Researcher: The target is 40S ribosomal protein S7 from Nematocida.

Target sequence: MSLKREDSNSNQNQQVANLIKNAIKGADIPEEEYSAIKITAIEKEGILTTTVAVSESIMTAMKKQKMALIEKMESILNGTVFIIRDRIVQEAIGKGGKTVIQSPITHTAYQEKVVNDLVAPSHIVDRRTVVREDGSKLEKMIIDAKHKAEASNRFEPMRVVFEEMFGKKALFLANYY

Starting minibinder: MDIELEERKVKKGGKPLLELNVKDKNKKYKIYMPLKDYEKIKKVFEKDNKKIFKYVKRVIKKQ

A model of the two together, with the target as the first chain:
Amino acid sequence: MSLKREDSNSNQNQQVANLIKNAIKGADIPEEEYSAIKITAIEKEGILTTTVAVSESIMTAMKKQKMALIEKMESILNGTVFIIRDRIVQEAIGKGGKTVIQSPITHTAYQEKVVNDLVAPSHIVDRRTVVREDGSKLEKMIIDAKHKAEASNRFEPMRVVFEEMFGKKALFLANYY
Amino acid sequence: MDIELEERKVKKGGKPLLELNVKDKNKKYKIYMPLKDYEKIKKVFEKDNKKIFKYVKRVIKKQ
Repeated sequence: MSLKREDSNSNQNQQVANLIKNAIKGADIPEEEYSAIKITAIEKEGILTTTVAVSESIMTAMKKQKMALIEKMESILNGTVFIIRDRIVQEAIGKGGKTVIQSPITHTAYQEKVVNDLVAPSHIVDRRTVVREDGSKLEKMIIDAKHKAEASNRFEPMRVVFEEMFGKKALFLANYY
Repeated sequence: MDIELEERKVKKGGKPLLELNVKDKNKKYKIYMPLKDYEKIKKVFEKDNKKIFKYVKRVIKKQ
């Protein structure tokens, strides 16, 4: 069950975490932030994607090396890899004085951070919500990419990650102005 | 009438507006309103998105 899968994934996950650690070893990042890196595989519609969720500090420290690291990770994991920022959670006192687990940023704010991380180094130039009378909705993310054909190869993996993470239908498009 | 709405937040002169791109068969319309007014309409009928469609259908019929 999970132990059998965890052993195989743990070896590959450790290689990925070590790639990050080695790439930014001069950045004085606490060891617990490296231990908190979350690696999640998603297999859907014949597409294998992996998200590597890192802290803000790690994301900042790896900024210049991010694309080279993704290329190495994709070789190790045999699929498309996205490095995204992790959700920040903390304990808080809820209504009625009970301790709850919640995030200091809104779900929408986190979603925007993740979308920006998914499309990097490109950026979103427009985002539209299509609403149909039957209640169906589609989120359209319009991307400005320097190399549109190469960026477009990653749009379906981006969609799979977004839909799995947020439970919303999405479409990623290149902006051909 | 079976329409599709595309909601887009925009700014004109620093003021936040909601642009509704409306597709009705082969016809396309754009409706602009202050973002706050759109949010009030949705807030009043928060559980019933059909109210927005009724409003839009009335507006485009007047054109």

Modeller: All structures and outcomes here are computed by a structural model, so they are plausible predictions that no measurement has confirmed.

Researcher: What does E7Q do, in the binder's first strand?

Modeller: Predicted binding is essentially unchanged, so the starting design stays as the parent, the design each change is made on. Glutamine keeps the main-chain hydrogen bond to target T129 but loses glutamate's contact with target V131. Removing the charge while keeping a polar side chain seems to make little net difference.

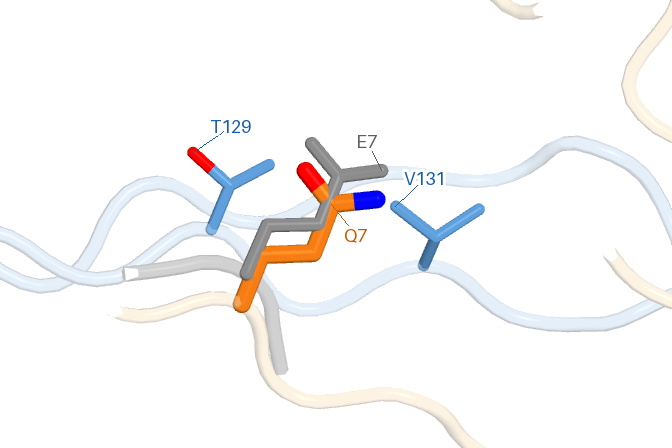
E7Q is shown with the old side chain in gray, the new one in orange, and target T129 and V131 in blue. Dashes in these pictures mark polar contacts in a single prediction; some don't hold up in repeat predictions, and the text doesn't count them.

Researcher: And E4W, on the same strand?

Modeller: Computed binding goes down, and the change is dropped. Binder E4 lies against target V130 and R132 and forms a salt bridge with the arginine. Tryptophan cannot supply that charge pairing, which may explain the loss, but the variant's placement is too uncertain to describe its contacts.

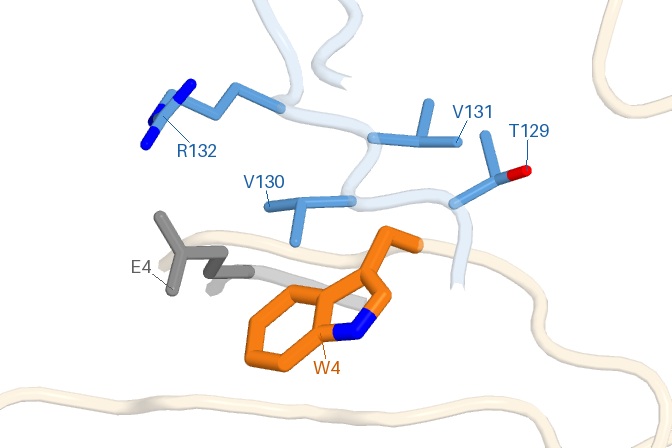
E4W is shown with the variant laid onto the parent's pose, beside target T129, V130, V131 and R132.

Researcher: How does F53L fare, in the binder's second helix?

Modeller: It gives a predicted loss, so F53 stays. The phenylalanine rests against target V131, R132 and E133, whereas the leucine variant has no reliable placement. A smaller, branched side chain probably covers that stretch less well than a flat ring.

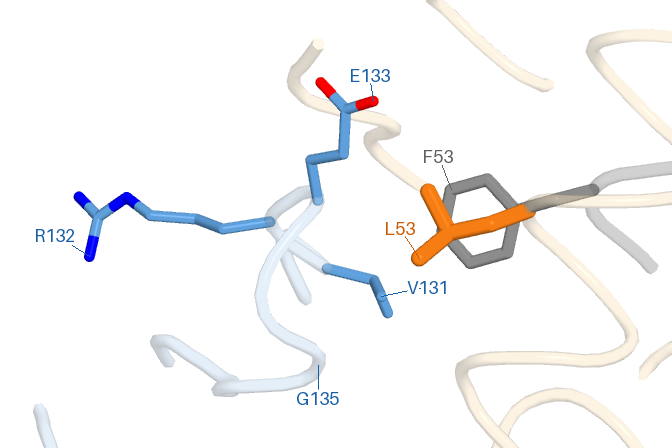
F53L is shown with target V131, R132, E133 and G135.

Researcher: What about L5I, back in the first strand?

Modeller: Predicted binding is improved, and this becomes the parent. Both residues hydrogen bond to target V131 through the backbone, but isoleucine also nestles against that valine. It branches close to the backbone, a shape that suits strands, so both the added contact and a steadier strand may contribute.

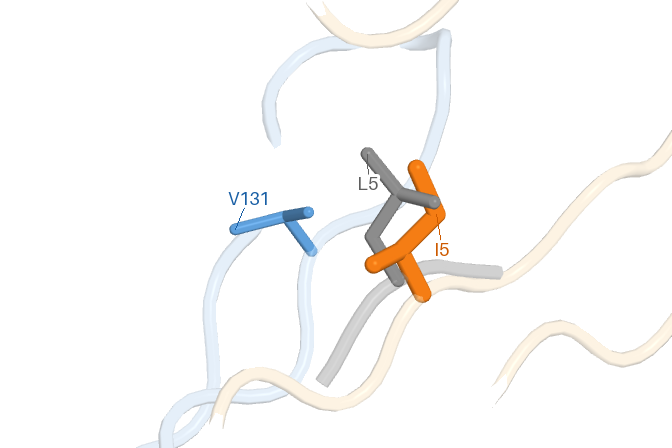
L5I is shown beside target V131.

Researcher: What happens with F53K?

Modeller: Computed binding falls sharply, and the parent is kept. The ring that covered target V131, R132 and E133 is gone, and the variant cannot be placed with confidence. Lysine might seem a partner for E133, but a flexible, charged chain is apparently a poor substitute for a broad nonpolar surface.

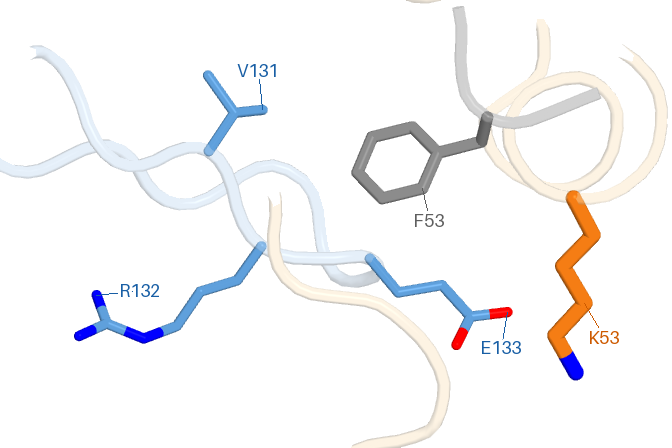
F53K is shown with target V131, R132 and E133.

Researcher: And K57R, a turn further along that helix?

Modeller: Predicted binding stays about level, so the change is not adopted. Lysine and arginine each form a salt bridge with target E133, consistent with an even exchange. Elsewhere, binder K42 no longer sits near the similarly charged target K137, with no evident benefit.

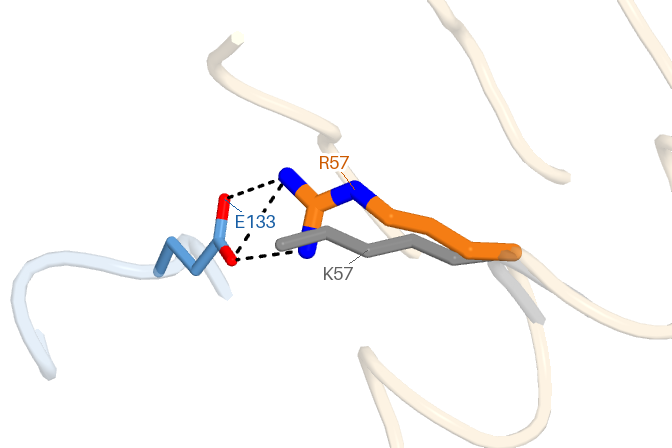
K57R is shown beside target E133.

Researcher: What comes of E7L in the first strand?

Modeller: A predicted gain, and L7 joins I5 in the parent. The backbone bond to target T129 persists, and leucine adds no contact. Binder R8 loses its close packing with target D126, while binder K42 moves clear of target K137, as it did in the neutral K57R round. These contacts do not explain the gain. Since glutamine brought none on the starting design, leucine's shape or nonpolar character may matter more than the loss of charge.

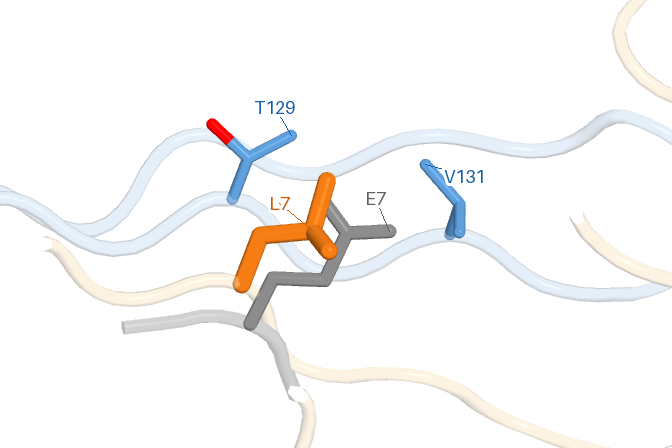
E7L is shown with target T129 and V131.

Researcher: How does F53H compare with that parent?

Modeller: Predicted binding is reduced, so phenylalanine remains. Histidine still lies against target V131, R132 and E133, and adds hydrogen bonds to the backbone of V131 and E133. Binder N49 also gains contact with target V131 and a hydrogen bond to the backbone of target G135, and binder R8 settles against target D126 again. The added contacts would not suggest a loss. Perhaps stripping water from a more polar ring costs more than the new bonds return.

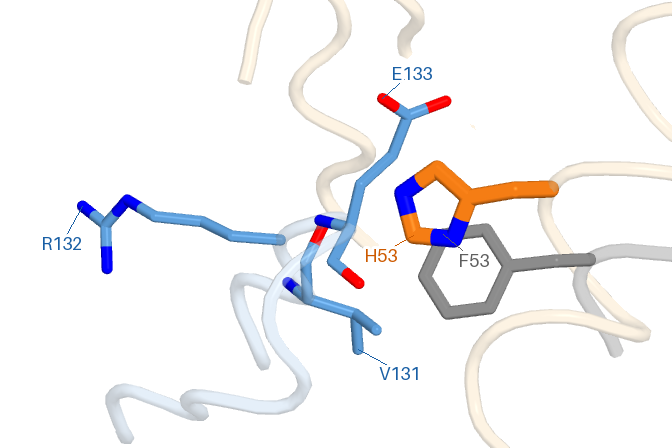
F53H is shown with target V131, R132 and E133.

Researcher: What about I3M, in the loop just before the binder's first strand?

Modeller: Computed binding goes up, and M3 is carried forward. It retains the backbone pairing with target E133 and adds another hydrogen bond to that residue involving the main chain. Binder R8 also regains close contact with target D126. The unbranched methionine may let the loop settle more comfortably against the target.

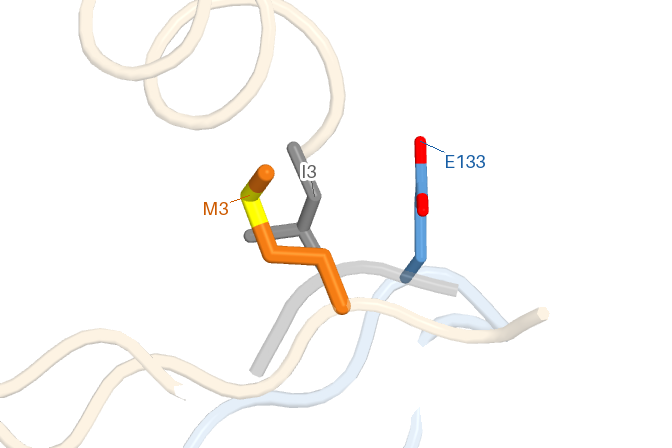
I3M is shown beside target E133.

Researcher: What does K57R do on this parent?

Modeller: Again there is no clear shift in predicted binding, and K57 stays. The salt bridge to target E133 survives. Binder M3 loses its added hydrogen bond and binder R8 its packing with target D126, which suggests that neither contact is decisive.

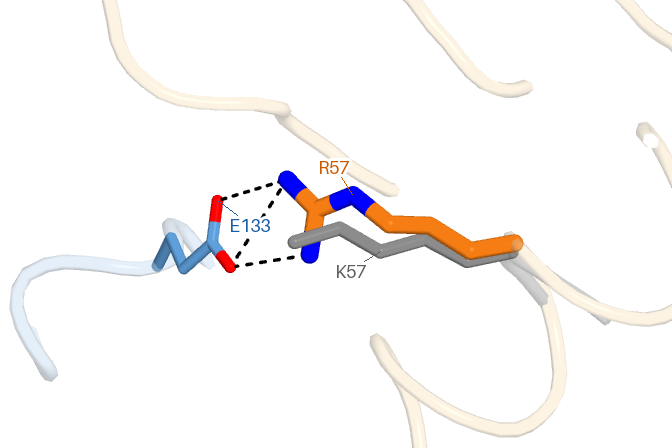
K57R is shown with target E133.

Researcher: And N49S, in the second helix?

Modeller: Predicted binding is much the same, so the parent stands. Binder N49 only grazes target G135 and K137, and the shorter serine makes no lasting contact. There seems to be little to lose here.

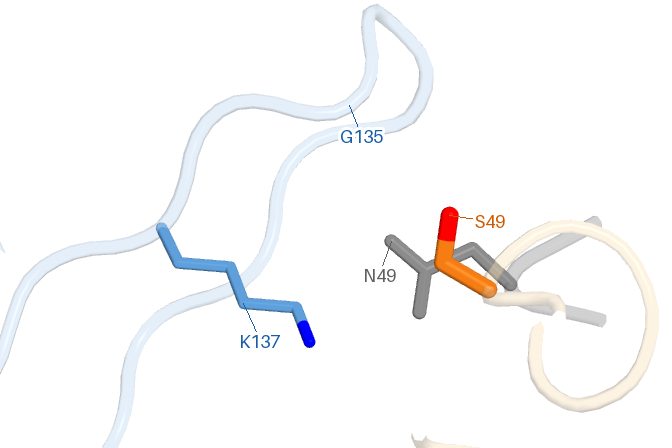
N49S is shown with target G135 and K137.

Researcher: How does E6D turn out, in the first strand?

Modeller: It brings a predicted loss and is discarded. Binder E6 lies across target R128 and V130 and forms salt bridges with target R128 and K140. Aspartate keeps everything except the bridge to K140. It has the same charge but is one carbon shorter, so reach appears to matter.

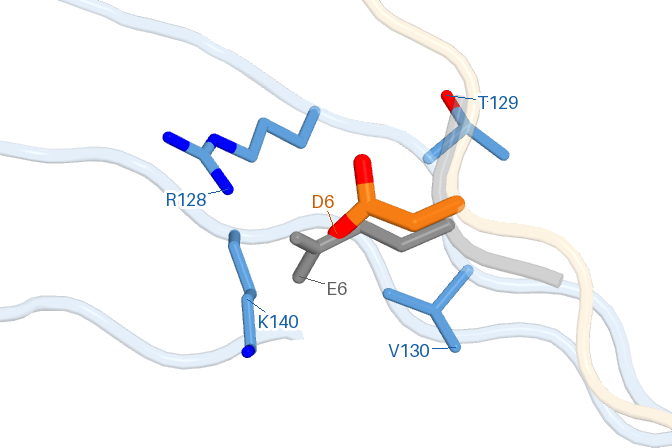
E6D is shown with target R128, T129, V130 and K140.

Researcher: What about K57Y?

Modeller: Computed binding holds roughly steady, and the parent keeps lysine. Tyrosine replaces the salt bridge to target E133 with a hydrogen bond and close contact to the same residue. Those may compensate, so a positive charge does not seem essential here.

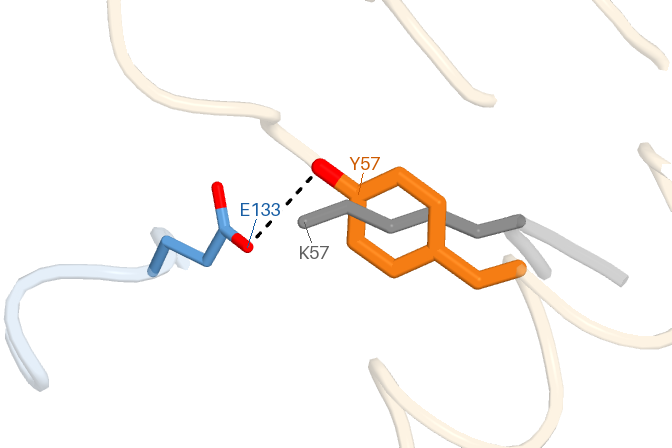
K57Y is shown beside target E133.

Researcher: And E46D, in the binder's first helix?

Modeller: Predicted binding is improved, making this the new parent. Binder E46 has no persistent target contact, whereas D46 makes a backbone hydrogen bond with target K137 and a salt bridge with target K168, despite sitting near the negative target E139. Along the helix, binder Y38 now meets target T108 and hydrogen bonds to target E112, and binder E39 hydrogen bonds to target T106. Binder R8 loses its packing with target D126. The shorter side chain may allow the whole helix to seat better, spreading the benefit beyond the changed residue.

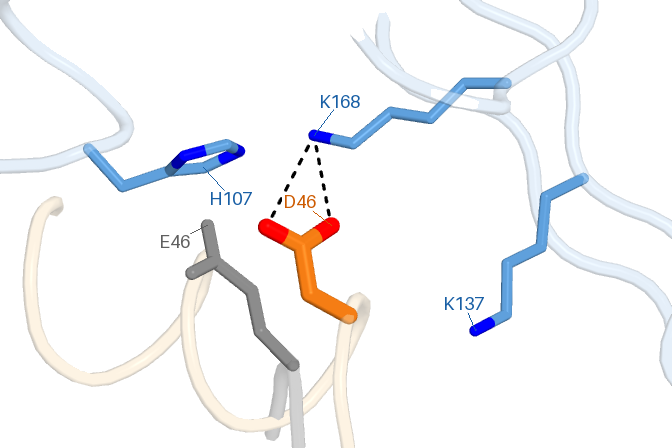
E46D is shown with the old binder laid onto the new pose, beside target H107, K137 and K168.

Researcher: What does D2R do, in the binder's opening loop?

Modeller: It leaves predicted binding about where it was and is not kept. Binder D2 sits near the like-charged target D134, while arginine only brushes target E133 and D134. Reversing the charge should relieve repulsion, but no salt bridge forms, possibly because the chain end is mobile.

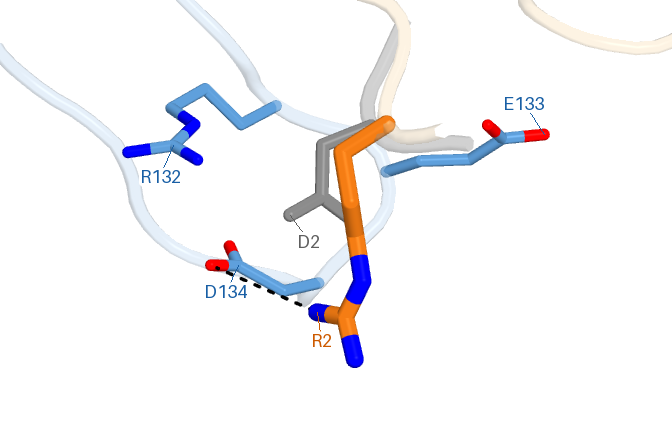
D2R is shown with target R132, E133 and D134.

Researcher: How about L7M?

Modeller: Computed binding goes down, so L7 stays. Methionine keeps the backbone bond to target T129 and gains contact with target V131. However, binder K42 loses its contact with target T108 and its hydrogen bond to T129, and binder F45 loses a backbone hydrogen bond with target K137. The longer side chain may gain its local contact at the expense of the first helix's fit.

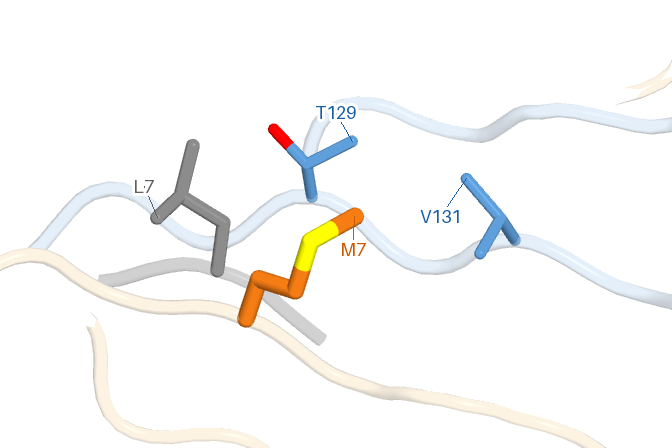
L7M is shown with target T129 and V131.

Researcher: And E6Y?

Modeller: The predicted loss is large, and E6 is retained. Tyrosine still lies against target R128 and V130, but the salt bridges to target R128 and K140 disappear. Binder L7 also loses its backbone bond to target T129, binder M3 its added bond to target E133, and binder Y38 its contact with target T108, although binder N49 gains contact with target V131. A bulky, neutral ring seems to disturb the strand pairing as well as remove the charge, which could explain why it costs more than aspartate.

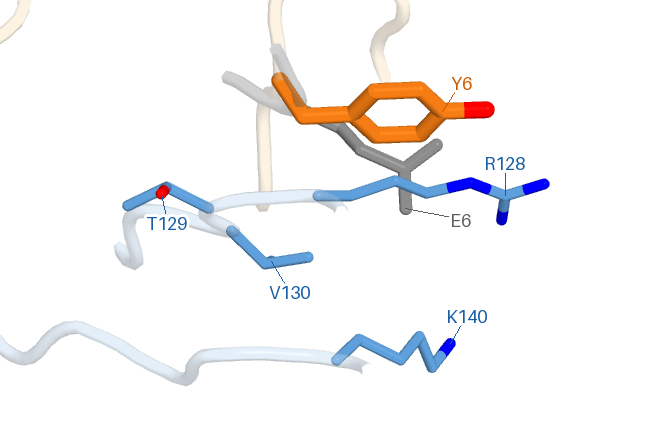
E6Y is shown with target R128, T129, V130 and K140.

Researcher: Which design comes out best overall?

Modeller: The one carrying I3M, L5I, E7L and E46D. Its predicted binding is far better than the starting design's, and its interface is modelled with confidence.

Final sequence: MDMEIELRKVKKGGKPLLELNVKDKNKKYKIYMPLKDYEKIKKVFDKDNKKIFKYVKRVIKKQ

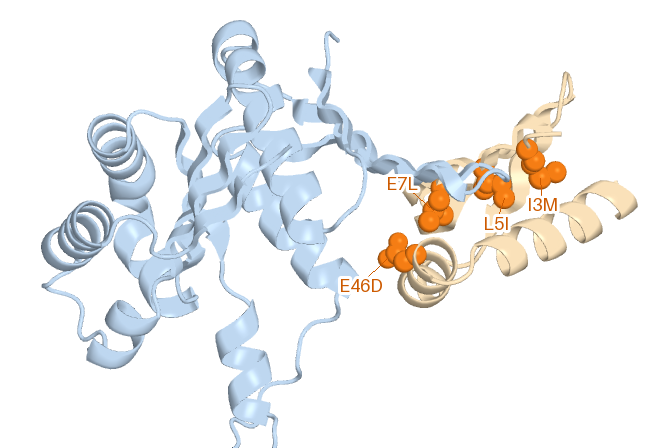
The whole final complex is shown with the target in pale blue, the binder in pale orange, and the side chains that differ from the start as orange spheres.

Researcher: So what does this target want from a binder?

Modeller: The predictions favor a strand and its preceding loop running alongside the target's strand, with the backbones of binder positions 3, 5 and 7 bonded to target E133, V131 and T129. Methionine, isoleucine and leucine, respectively, do best among the residues tried there. Between them, glutamates suit the target's positive side chains: binder E4 pairs with R132, and binder E6 reaches R128 and K140.

The helices complete the modelled interface. Binder position 53 favors phenylalanine's nonpolar ring over target V131 to E133. Position 46 favors the short aspartate, which pairs with target K168 while binder Y38, E39, K42 and F45 also engage the target. Binder positions 2, 49 and 57 tolerate the changes tried without a predicted gain.

The predictions argue against tryptophan at 4, a shorter acid or tyrosine at 6, methionine in place of leucine at 7, and leucine, histidine or especially lysine at 53. They also favor judging a change by the whole interface, since a side chain can gain contacts while computed binding goes down.